UvrC minibinder: interface notes, mutant by mutant

The target is excinuclease ABC subunit C (UvrC) from Bacteria, possibly a single domain of it. UvrC is part of the bacterial nucleotide excision repair machinery, which cuts out damaged DNA.

Target sequence: MSLHECKHTFEELAQTVLPEHMSRVRAALETPWASAKGVGVKSLLRKLEFSEDFSGCYVLIDNGVPIYVGISRSVFARLRQHVFGKTHFDASLAFRIAMQRHPDRTVEKLTRAKAMDDPLFGTSFAEAQAYLRSLHVAVVEIENPLELYIFEPYCALALDTHQWNSFKTH

The binder is a 66-residue minibinder: a long, acidic N-terminal loop followed by two helices.

Starting design: MDDDDFFDDDDDVPITEEEFIIIFNMFLEAAEKLLKNPGSEQNKKNLRFIKFVLERAVKRYLRQQR

Co-folded model of the target and the binder:
Amino acid sequence: MSLHECKHTFEELAQTVLPEHMSRVRAALETPWASAKGVGVKSLLRKLEFSEDFSGCYVLIDNGVPIYVGISRSVFARLRQHVFGKTHFDASLAFRIAMQRHPDRTVEKLTRAKAMDDPLFGTSFAEAQAYLRSLHVAVVEIENPLELYIFEPYCALALDTHQWNSFKTH
Amino acid sequence: MDDDDFFDDDDDVPITEEEFIIIFNMFLEAAEKLLKNPGSEQNKKNLRFIKFVLERAVKRYLRQQR
Repeated sequence: MSLHECKHTFEELAQTVLPEHMSRVRAALETPWASAKGVGVKSLLRKLEFSEDFSGCYVLIDNGVPIYVGISRSVFARLRQHVFGKTHFDASLAFRIAMQRHPDRTVEKLTRAKAMDDPLFGTSFAEAQAYLRSLHVAVVEIENPLELYIFEPYCALALDTHQWNSFKTH
Repeated sequence: MDDDDFFDDDDDVPITEEEFIIIFNMFLEAAEKLLKNPGSEQNKKNLRFIKFVLERAVKRYLRQQR
């Protein structure tokens, strides 16, 4: 319910709240969800089909290495968008991976919509989604939207997910 | 690519004007604390982090308005 509330000063956020959320993420990386290793994104979404969604942070893990930190007010719905979405808006990470891995660099000169219409790029996009479905995932509930927004870059920096969490300040 | 550098945005977590103003005030708070104690490495680290958060928030808010 607390959509726009932040009950903490920035000092409290920086010294207590964000580190506490980070501790929960690190525990989730080591809990049965993360430690099962066989719980991929696809399997998690199927297992939780009837579970209530939540606001929070998710971390995608490739062979034990965190590669992407994301946030959503509906984490399971967002994960479904990444791995099953049909558009570059819904499956934004898959689009970025496909763009990086696609052999014909002329697609970089197209709009995103036109790239998605290119049949060879469409194959790269499907492969990127299959890759994402094979990853492990850790999730942590964070109800406060401002805390969640600020936590995303905090977590990505702490886990060094620079490959897919681009930081443009440099 | 036609309309962006990288944005690691999750489109279902928009930022409101109120949230932007709160982040901006957090930046001002961090700046004030550094100026009052300029030798503090923690204050330097805090300012760098919230500055980064603010820059992302500006880009996201402006994109939402277009």

Every structure here is a model, and every statement about better or worse binding comes from computed interface scores, not from an experiment. Whether any of these designs really binds is unknown.

In the starting model, the binder's two helices sit against a greasy patch on the target. From helix 1, I22 and I23 lie on target L146, with I23 also touching Y149, while M26 rests on target F10, L13 and I150. E29 hydrogen-bonds to the backbone of target F10 and E11, A30 touches F10, and K33 forms a salt bridge with E11. From helix 2, F49 reaches target F10, I150, P153, Y154 and L157, F52 covers P153, F167 and T169, and V53 meets I150. R56 forms a salt bridge with target E152. The N-terminal loop runs along a more polar stretch, where D3 pairs with target R112 and D12 hydrogen-bonds to S72. Each mutant below is compared with the current lead, which at the outset is this starting design.

The first mutant carries two substitutions, A30→D in helix 1 and A57→E in helix 2. It is predicted to engage the target far less strongly than the starting design, which stays the lead. A30 lies against target F10, and A57 lies against target Y149, where its backbone also hydrogen-bonds. With both changed, the model no longer settles on a trustworthy pose, so there are no new contacts to read. A likely reason is that both substitutions put a larger, charged side chain where a small nonpolar one met an aromatic ring. The pair can't be split into separate effects.

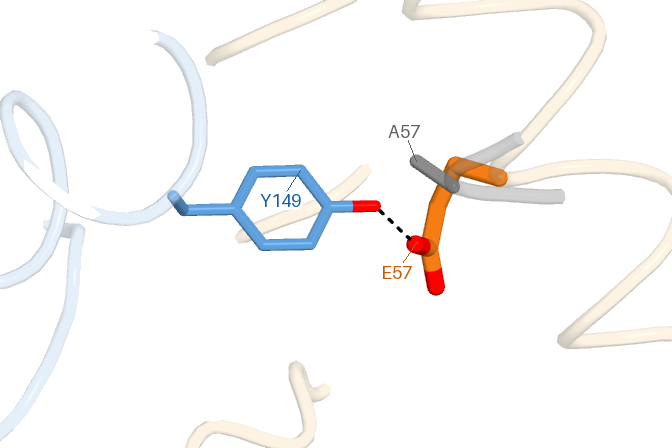
Close-up of A57→E, with the old side chain in gray, the new one in orange and target residue Y149 in blue. Throughout, dashed lines are the polar contacts of just the one model drawn; the description keeps to bonds found in a majority of the models.

The next mutant combines N46→Q and F49→Y, both in helix 2. Its predicted affinity goes down by a large margin, and the starting design remains the current lead. N46 touches target F10, and F49 is the broad aromatic contact with F10, I150, P153, Y154 and L157. The mutant has no reliable modelled pose. Tyrosine keeps the ring but adds a polar hydroxyl in mostly greasy surroundings, which may be part of the trouble. The longer side chain at 46 came along with it, so the blame stays shared.

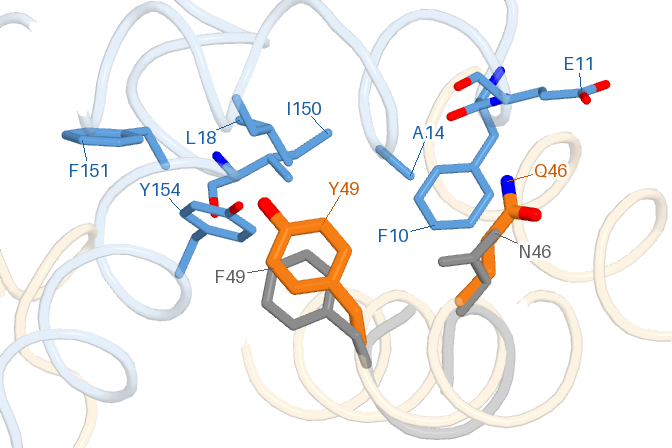
Close-up of F49→Y and N46→Q, with the mutant laid onto the earlier design's pose, near target residues F10, E11, A14, L18, I150, F151 and Y154.

Now a single substitution, E29→R in helix 1. Tagged E29→R, the binder is predicted to bind the target less readily, a plain loss, and it is not carried forward. E29 hydrogen-bonds to the backbone of target F10 and E11 and also lies against F10. R29 keeps none of this and only comes near target T9, while neighbouring A30 loses its own contact with F10. The longer, oppositely charged side chain probably can't stand in for the glutamate here.

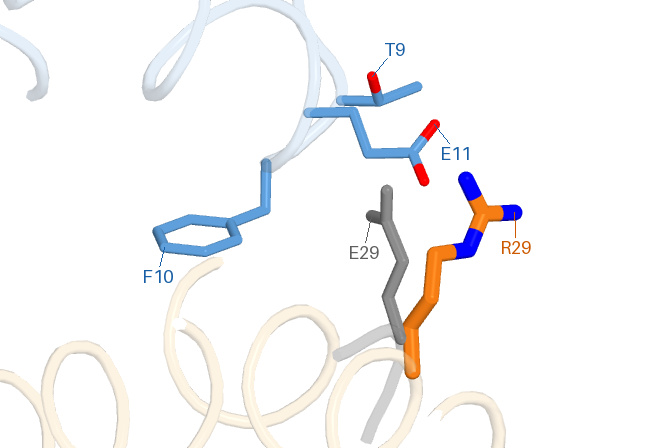
Close-up of E29→R beside target residues T9, F10 and E11.

The next mutant pairs D2→A in the N-terminal loop with F49→I in helix 2. It is predicted to engage the target less strongly than the starting design, again a plain loss, so the lead is unchanged. D2 starts with only a marginal contact to target R112; A2 gains a backbone-to-backbone hydrogen bond with L110 and touches L110 and T111. At position 49, isoleucine keeps target F10 and Y154 but loses I150, P153 and L157. The whole pose shifts, and E19 and I22 both come away from target L146. Isoleucine is smaller than phenylalanine and has no ring, which could explain the thinner contact, though the two substitutions were only tried together.

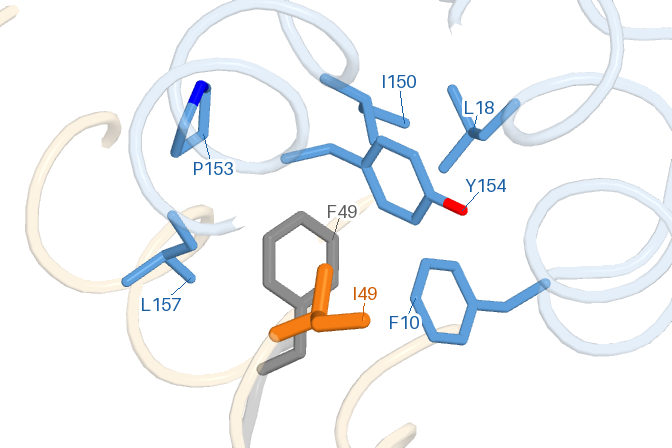
Close-up of F49→I with target residues F10, L18, I150, P153, Y154 and L157.

M26→Y changes the middle of helix 1. Predicted affinity for this mutant goes up, a plain gain, and M26→Y is carried forward as the new current lead. M26 touches target F10, L13 and I150. Y26 keeps all three, adds T9, and hydrogen-bonds to the backbone of H8. Elsewhere, D10 in the loop gains hydrogen bonds to target Y68 and R78, while E29 gives up its bond to the E11 backbone but keeps F10. Tyrosine plausibly suits the spot because it offers both an aromatic face and a polar group.

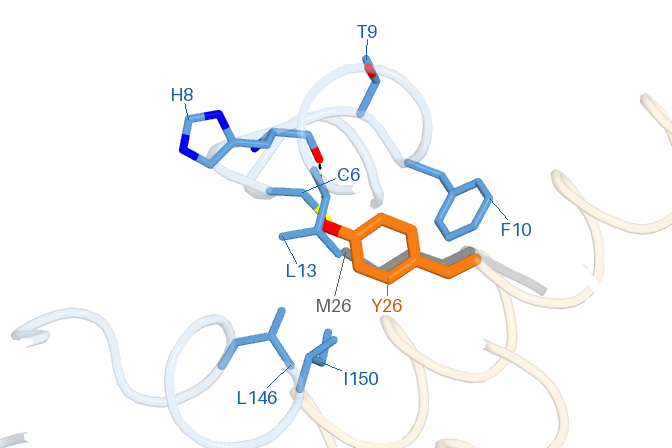
Close-up of M26→Y with target residues C6, H8, T9, F10, L13, L146 and I150.

On this lead, V53→R and R60→G are made together in helix 2. Tagged V53→R and R60→G, the binder is predicted to bind the target far less readily, and the Y26 design stays in the lead. V53 is a small greasy contact with target I150, while R60 only grazes Y149. No dependable pose comes out for the mutant. A long, charged arginine next to I150 is the more obvious problem, judging by what each residue touched before, but R60→G isn't tested separately.

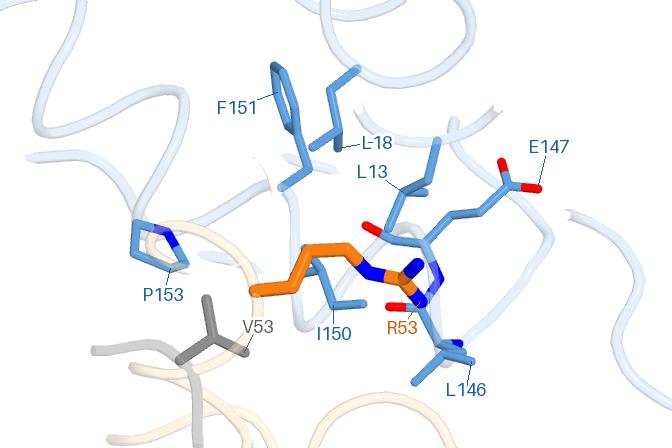
Close-up of V53→R, with the mutant laid onto the earlier design's pose, near target residues L13, L18, L146, E147, I150, F151 and P153.

D8→Q sits in the N-terminal loop. This mutant is predicted to engage the target about as strongly as the current lead, and it isn't adopted. D8 lies against target S166. Q8 stays there and adds a hydrogen bond to the S166 backbone, but E19 in helix 1 loses its contact with target L146. The local gain and the distant loss may roughly cancel. At this position, the negative charge doesn't seem essential to the prediction.

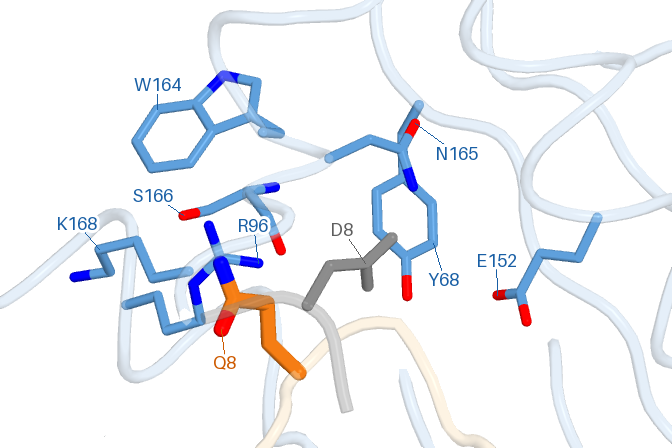
Close-up of D8→Q with target residues Y68, R96, E152, W164, N165, S166 and K168.

Q42→T and F49→Y fall together in helix 2. Predicted affinity for this mutant goes down steeply, and the lead stands. Q42 has no steady contact with the target, whereas F49 now touches L18, I150, P153, Y154 and L157. Once again the model gives no pose worth trusting. This is the second pairing in which tyrosine at 49 goes with a large loss, which fits the idea that the added hydroxyl is unwelcome there, although tyrosine has not been tried alone.

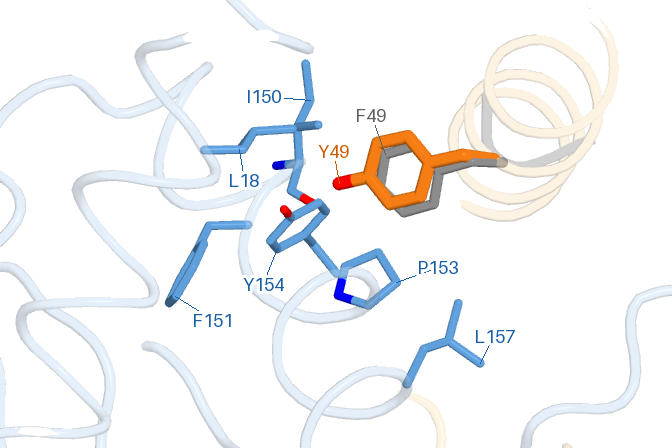
Close-up of F49→Y, with the mutant laid onto the earlier design's pose, near target residues L18, I150, F151, P153, Y154 and L157.

The next mutant joins D12→Y in the loop to V53→G in helix 2. With both in place, the binder is predicted to bind the target far less readily, so neither is kept. D12 hydrogen-bonds to target S72 and touches S72 and R78; V53 touches I150. In the mutant neither position holds a steady contact, the pose shifts, and D8 and D10 lose their contacts as well. The substitutions remove a charged side chain in one place and a greasy one in the other, and either loss could contribute.

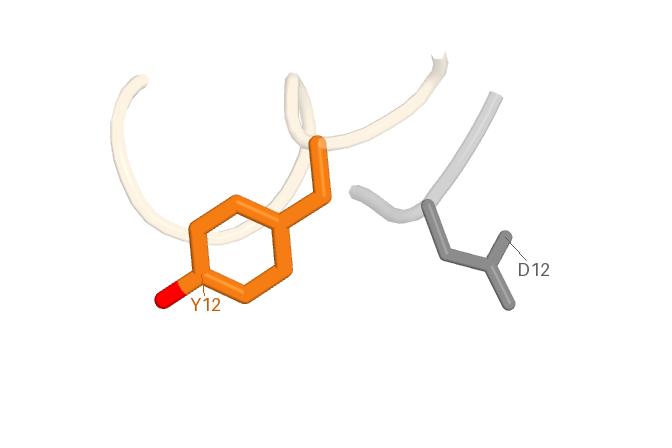
Close-up of D12→Y, with the old binder laid onto the new pose and no target residue close enough to be drawn.

D10→N in the loop is combined with N46→E in helix 2. This mutant is predicted to engage the target more strongly than the current lead, a plain improvement, and both substitutions are carried forward. D10 bonds to target Y68, S92 and, through its own backbone, R78. N10 keeps the R78 and S92 bonds, gives up Y68, and gains contact with F89 and a hydrogen bond to its backbone. At 46, asparagine touches only target F10; E46 touches F10 and A14 and hydrogen-bonds to Q15, despite sitting near the like-charged E11. The extra polar contacts at both sites may help, but the credit can't be divided between them.

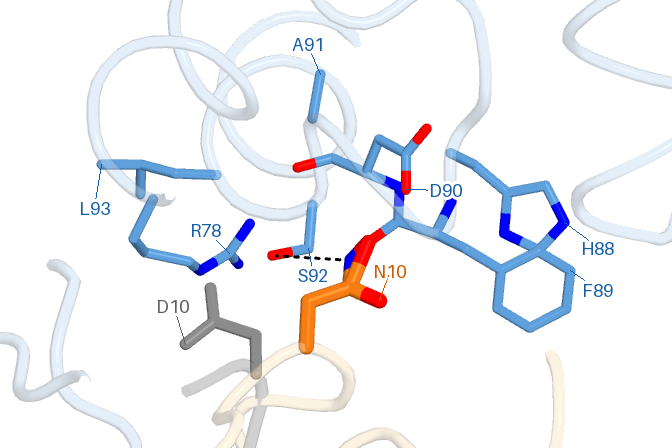
Close-up of D10→N with target residues R78, H88, F89, D90, A91, S92 and L93.

F6→V in the loop and Q42→M in helix 2 are tried next. Predicted affinity goes down sharply, and the lead with Y26, N10 and E46 is retained. Both original residues are only marginal neighbours of the target, F6 near S166 and Q42 near Q15. The mutant has no reliable pose, and the earlier contacts don't explain so large a drop. Nor can it be assigned to one substitution.

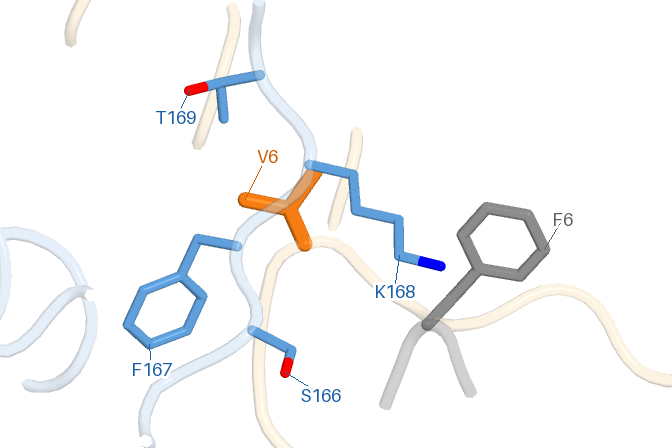
Close-up of F6→V, with the mutant laid onto the earlier design's pose, near target residues S166, F167, K168 and T169.

E18→A lies near the start of helix 1. Tagged E18→A, the binder is predicted to bind the target about as before, and the substitution is not adopted. E18 has no steady target contact, and A18 only comes near target L3. N10 loses its side contact with R78. Removing a charge that wasn't engaging the target would be expected to matter little.

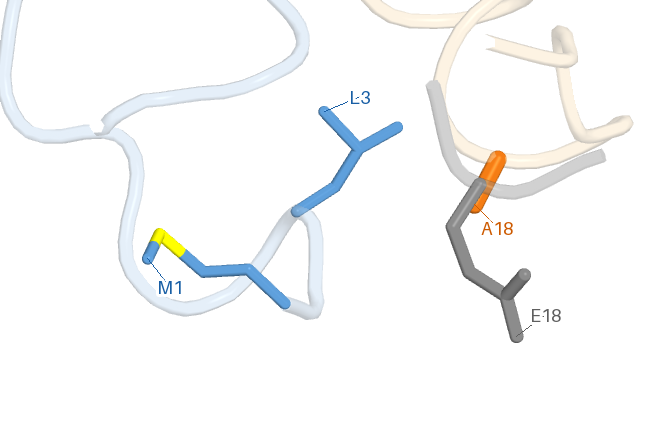
Close-up of E18→A with target residues M1 and L3.

I23→Y is also in helix 1, and is made alone. This mutant is predicted to engage the target far less strongly than the current lead, which is unchanged. I23 lies against target L146 and Y149. With tyrosine there, no trustworthy pose is found. The larger, more polar side chain probably doesn't suit the space that isoleucine fills. Tyrosine serves position 26 well, one helical turn along, so the two sites evidently ask for different things.

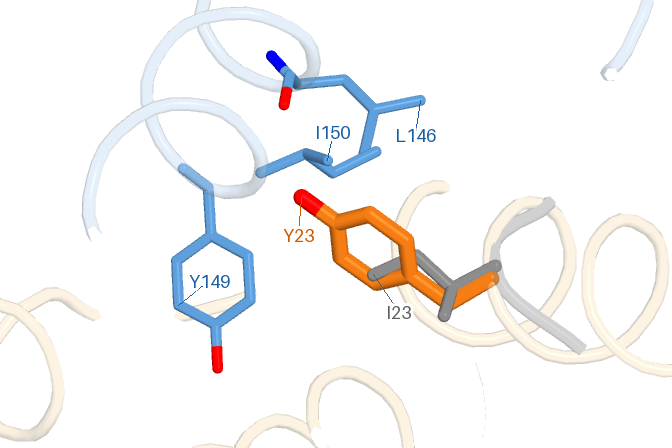
Close-up of I23→Y, with the mutant laid onto the earlier design's pose, near target residues L146, Y149 and I150.

Y26→H revisits the position that methionine first held. Predicted affinity goes down by a large margin, and Y26 stays. In the lead, Y26 touches target C6, T9, F10, L13 and I150 and hydrogen-bonds to the H8 backbone. The histidine mutant has no dependable pose. Histidine is aromatic too, but it is smaller and more polar than tyrosine, which may leave it poorly matched to this largely greasy site. Since nothing else changed, the predicted loss belongs to this substitution.

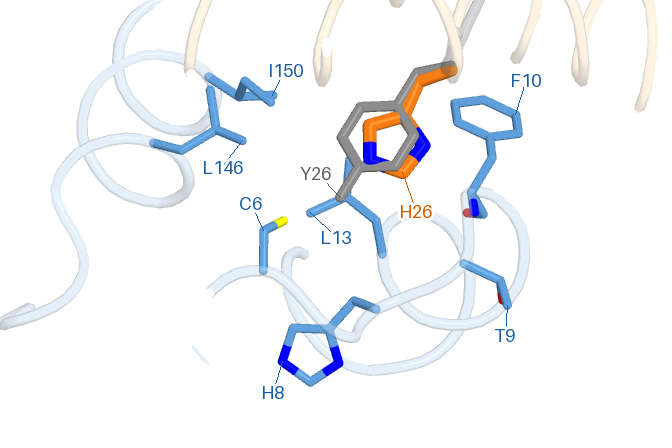
Close-up of Y26→H, with the mutant laid onto the earlier design's pose, near target residues C6, H8, T9, F10, L13, L146 and I150.

E46→R and A57→Q are made together in helix 2. With this pair, the binder is predicted to bind the target far less readily, and the lead holds. E46 touches target F10 and A14 and bonds to Q15; A57 lies against Y149 and bonds to it through its backbone. The mutant yields no reliable pose. Arginine would reverse the charge near target E11, which might look attractive on paper, so charge alone doesn't account for the result. The bulkier, polar glutamine at 57 may be a burden, but the pair leaves that open.

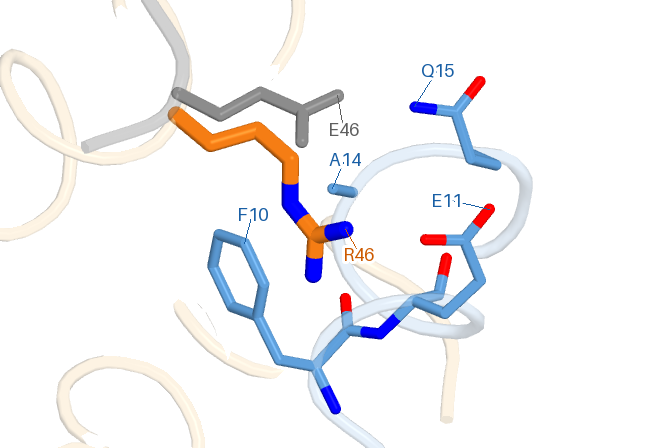
Close-up of E46→R, with the mutant laid onto the earlier design's pose, near target residues F10, E11, A14 and Q15.

D11→V is a single loop substitution. The mutant is predicted to engage the target about as strongly as the current lead, so it is not carried forward. D11 touches target I71 and sits near E152, a like charge. V11 has no steady contact, and N10 loses its contacts with R78's side and the F89 backbone. In return, D9 forms a salt bridge with R78 and hydrogen bonds to Y68 and S92. The acidic loop seems able to compensate, with one aspartate engaging as another is removed.

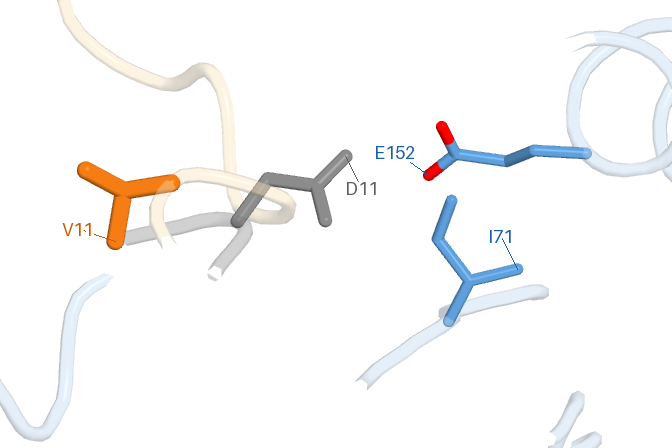
Close-up of D11→V with target residues I71 and E152.

D2→Q sits near the very start of the loop. Predicted affinity stays about the same, and the lead is kept. D2 only grazes target R112, and Q2 has no steady contact at all. N10 again loses its side contact with R78. Little was engaged at position 2 to begin with, which probably explains the small effect.

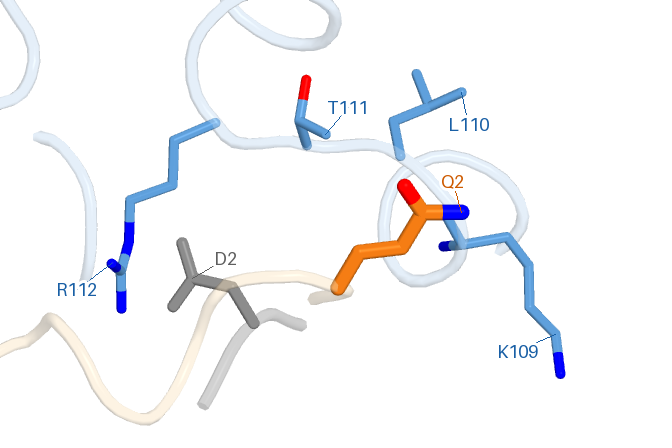
Close-up of D2→Q with target residues K109, L110, T111 and R112.

F6→E in the loop is paired with Y26→S in helix 1. The binder carrying both is predicted to bind the target far less readily, and neither is adopted. E6 gains a backbone hydrogen bond to target R112. S26 keeps only F10, losing C6, T9, L13, I150 and the bond to the H8 backbone. E29 also lets go of F10, and K33 loses its salt bridge with E11. Serine is small and has no ring, so it probably can't fill the space tyrosine occupied, though F6→E may contribute too.

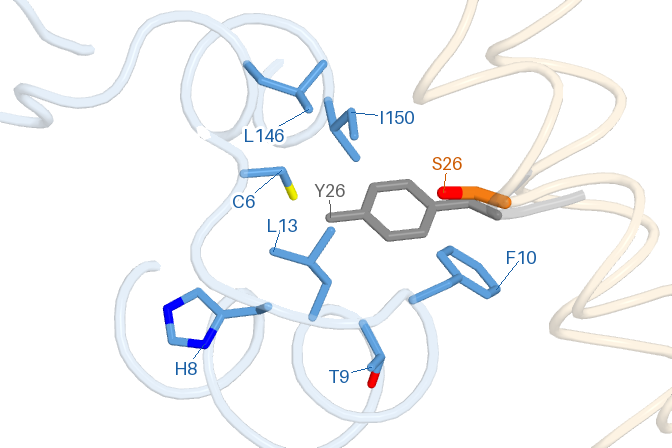
Close-up of Y26→S with target residues C6, H8, T9, F10, L13, L146 and I150.

The overall best design is therefore the lead carrying M26→Y, D10→N and N46→E. It is predicted to bind far better than the starting design, and its modelled interface is confident.

Final design: MDDDDFFDDNDDVPITEEEFIIIFNYFLEAAEKLLKNPGSEQNKKELRFIKFVLERAVKRYLRQQR

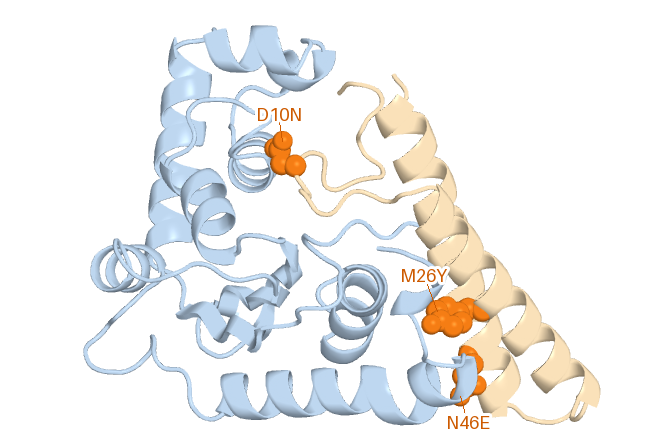
The whole final complex, with the target in pale blue, the binder in pale orange and the side chains that differ from the start shown as orange spheres.

What this target wants, as far as the predictions go, is a greasy, closely fitted helical face with polar contacts around it. Position 26 is the clearest case. Tyrosine is favored over methionine and strongly over histidine, each tested alone, and serine also fares badly, though in a pair. The site appears to want a large aromatic side chain that can also hydrogen-bond to the backbone of target H8.

Around it, the predictions favor nonpolar side chains of the right size. I23 should stay aliphatic against target L146 and Y149, since tyrosine alone is predicted to be costly. F49 looks best left as phenylalanine: isoleucine loses contacts and tyrosine goes with large losses, but always alongside another substitution. V53 against target I150 is best kept, as both arginine and glycine appear in poor mutants, again in pairs. Small alanines at 30 and 57 also look prudent near target F10 and Y149, with the same caution.

Among the polar positions, E29 is worth keeping for its bond to the backbone of target F10, as arginine alone is predicted to be worse. Glutamate at 46 and asparagine at 10 are favored together, with their separate shares unknown. K33 with target E11 and R56 with target E152 form sensible opposite-charge pairs in the final model, but neither residue was varied.

The loop is more forgiving in places. Single substitutions at 2, 8 and 11 change little, as does one at 18 in helix 1. That tolerance shouldn't be stretched to D12, which bonds to target S72, or to F6, since both appear only in paired mutants with large predicted losses. The main things to avoid are charge or extra polarity against the greasy patch, and side chains too small to fill it.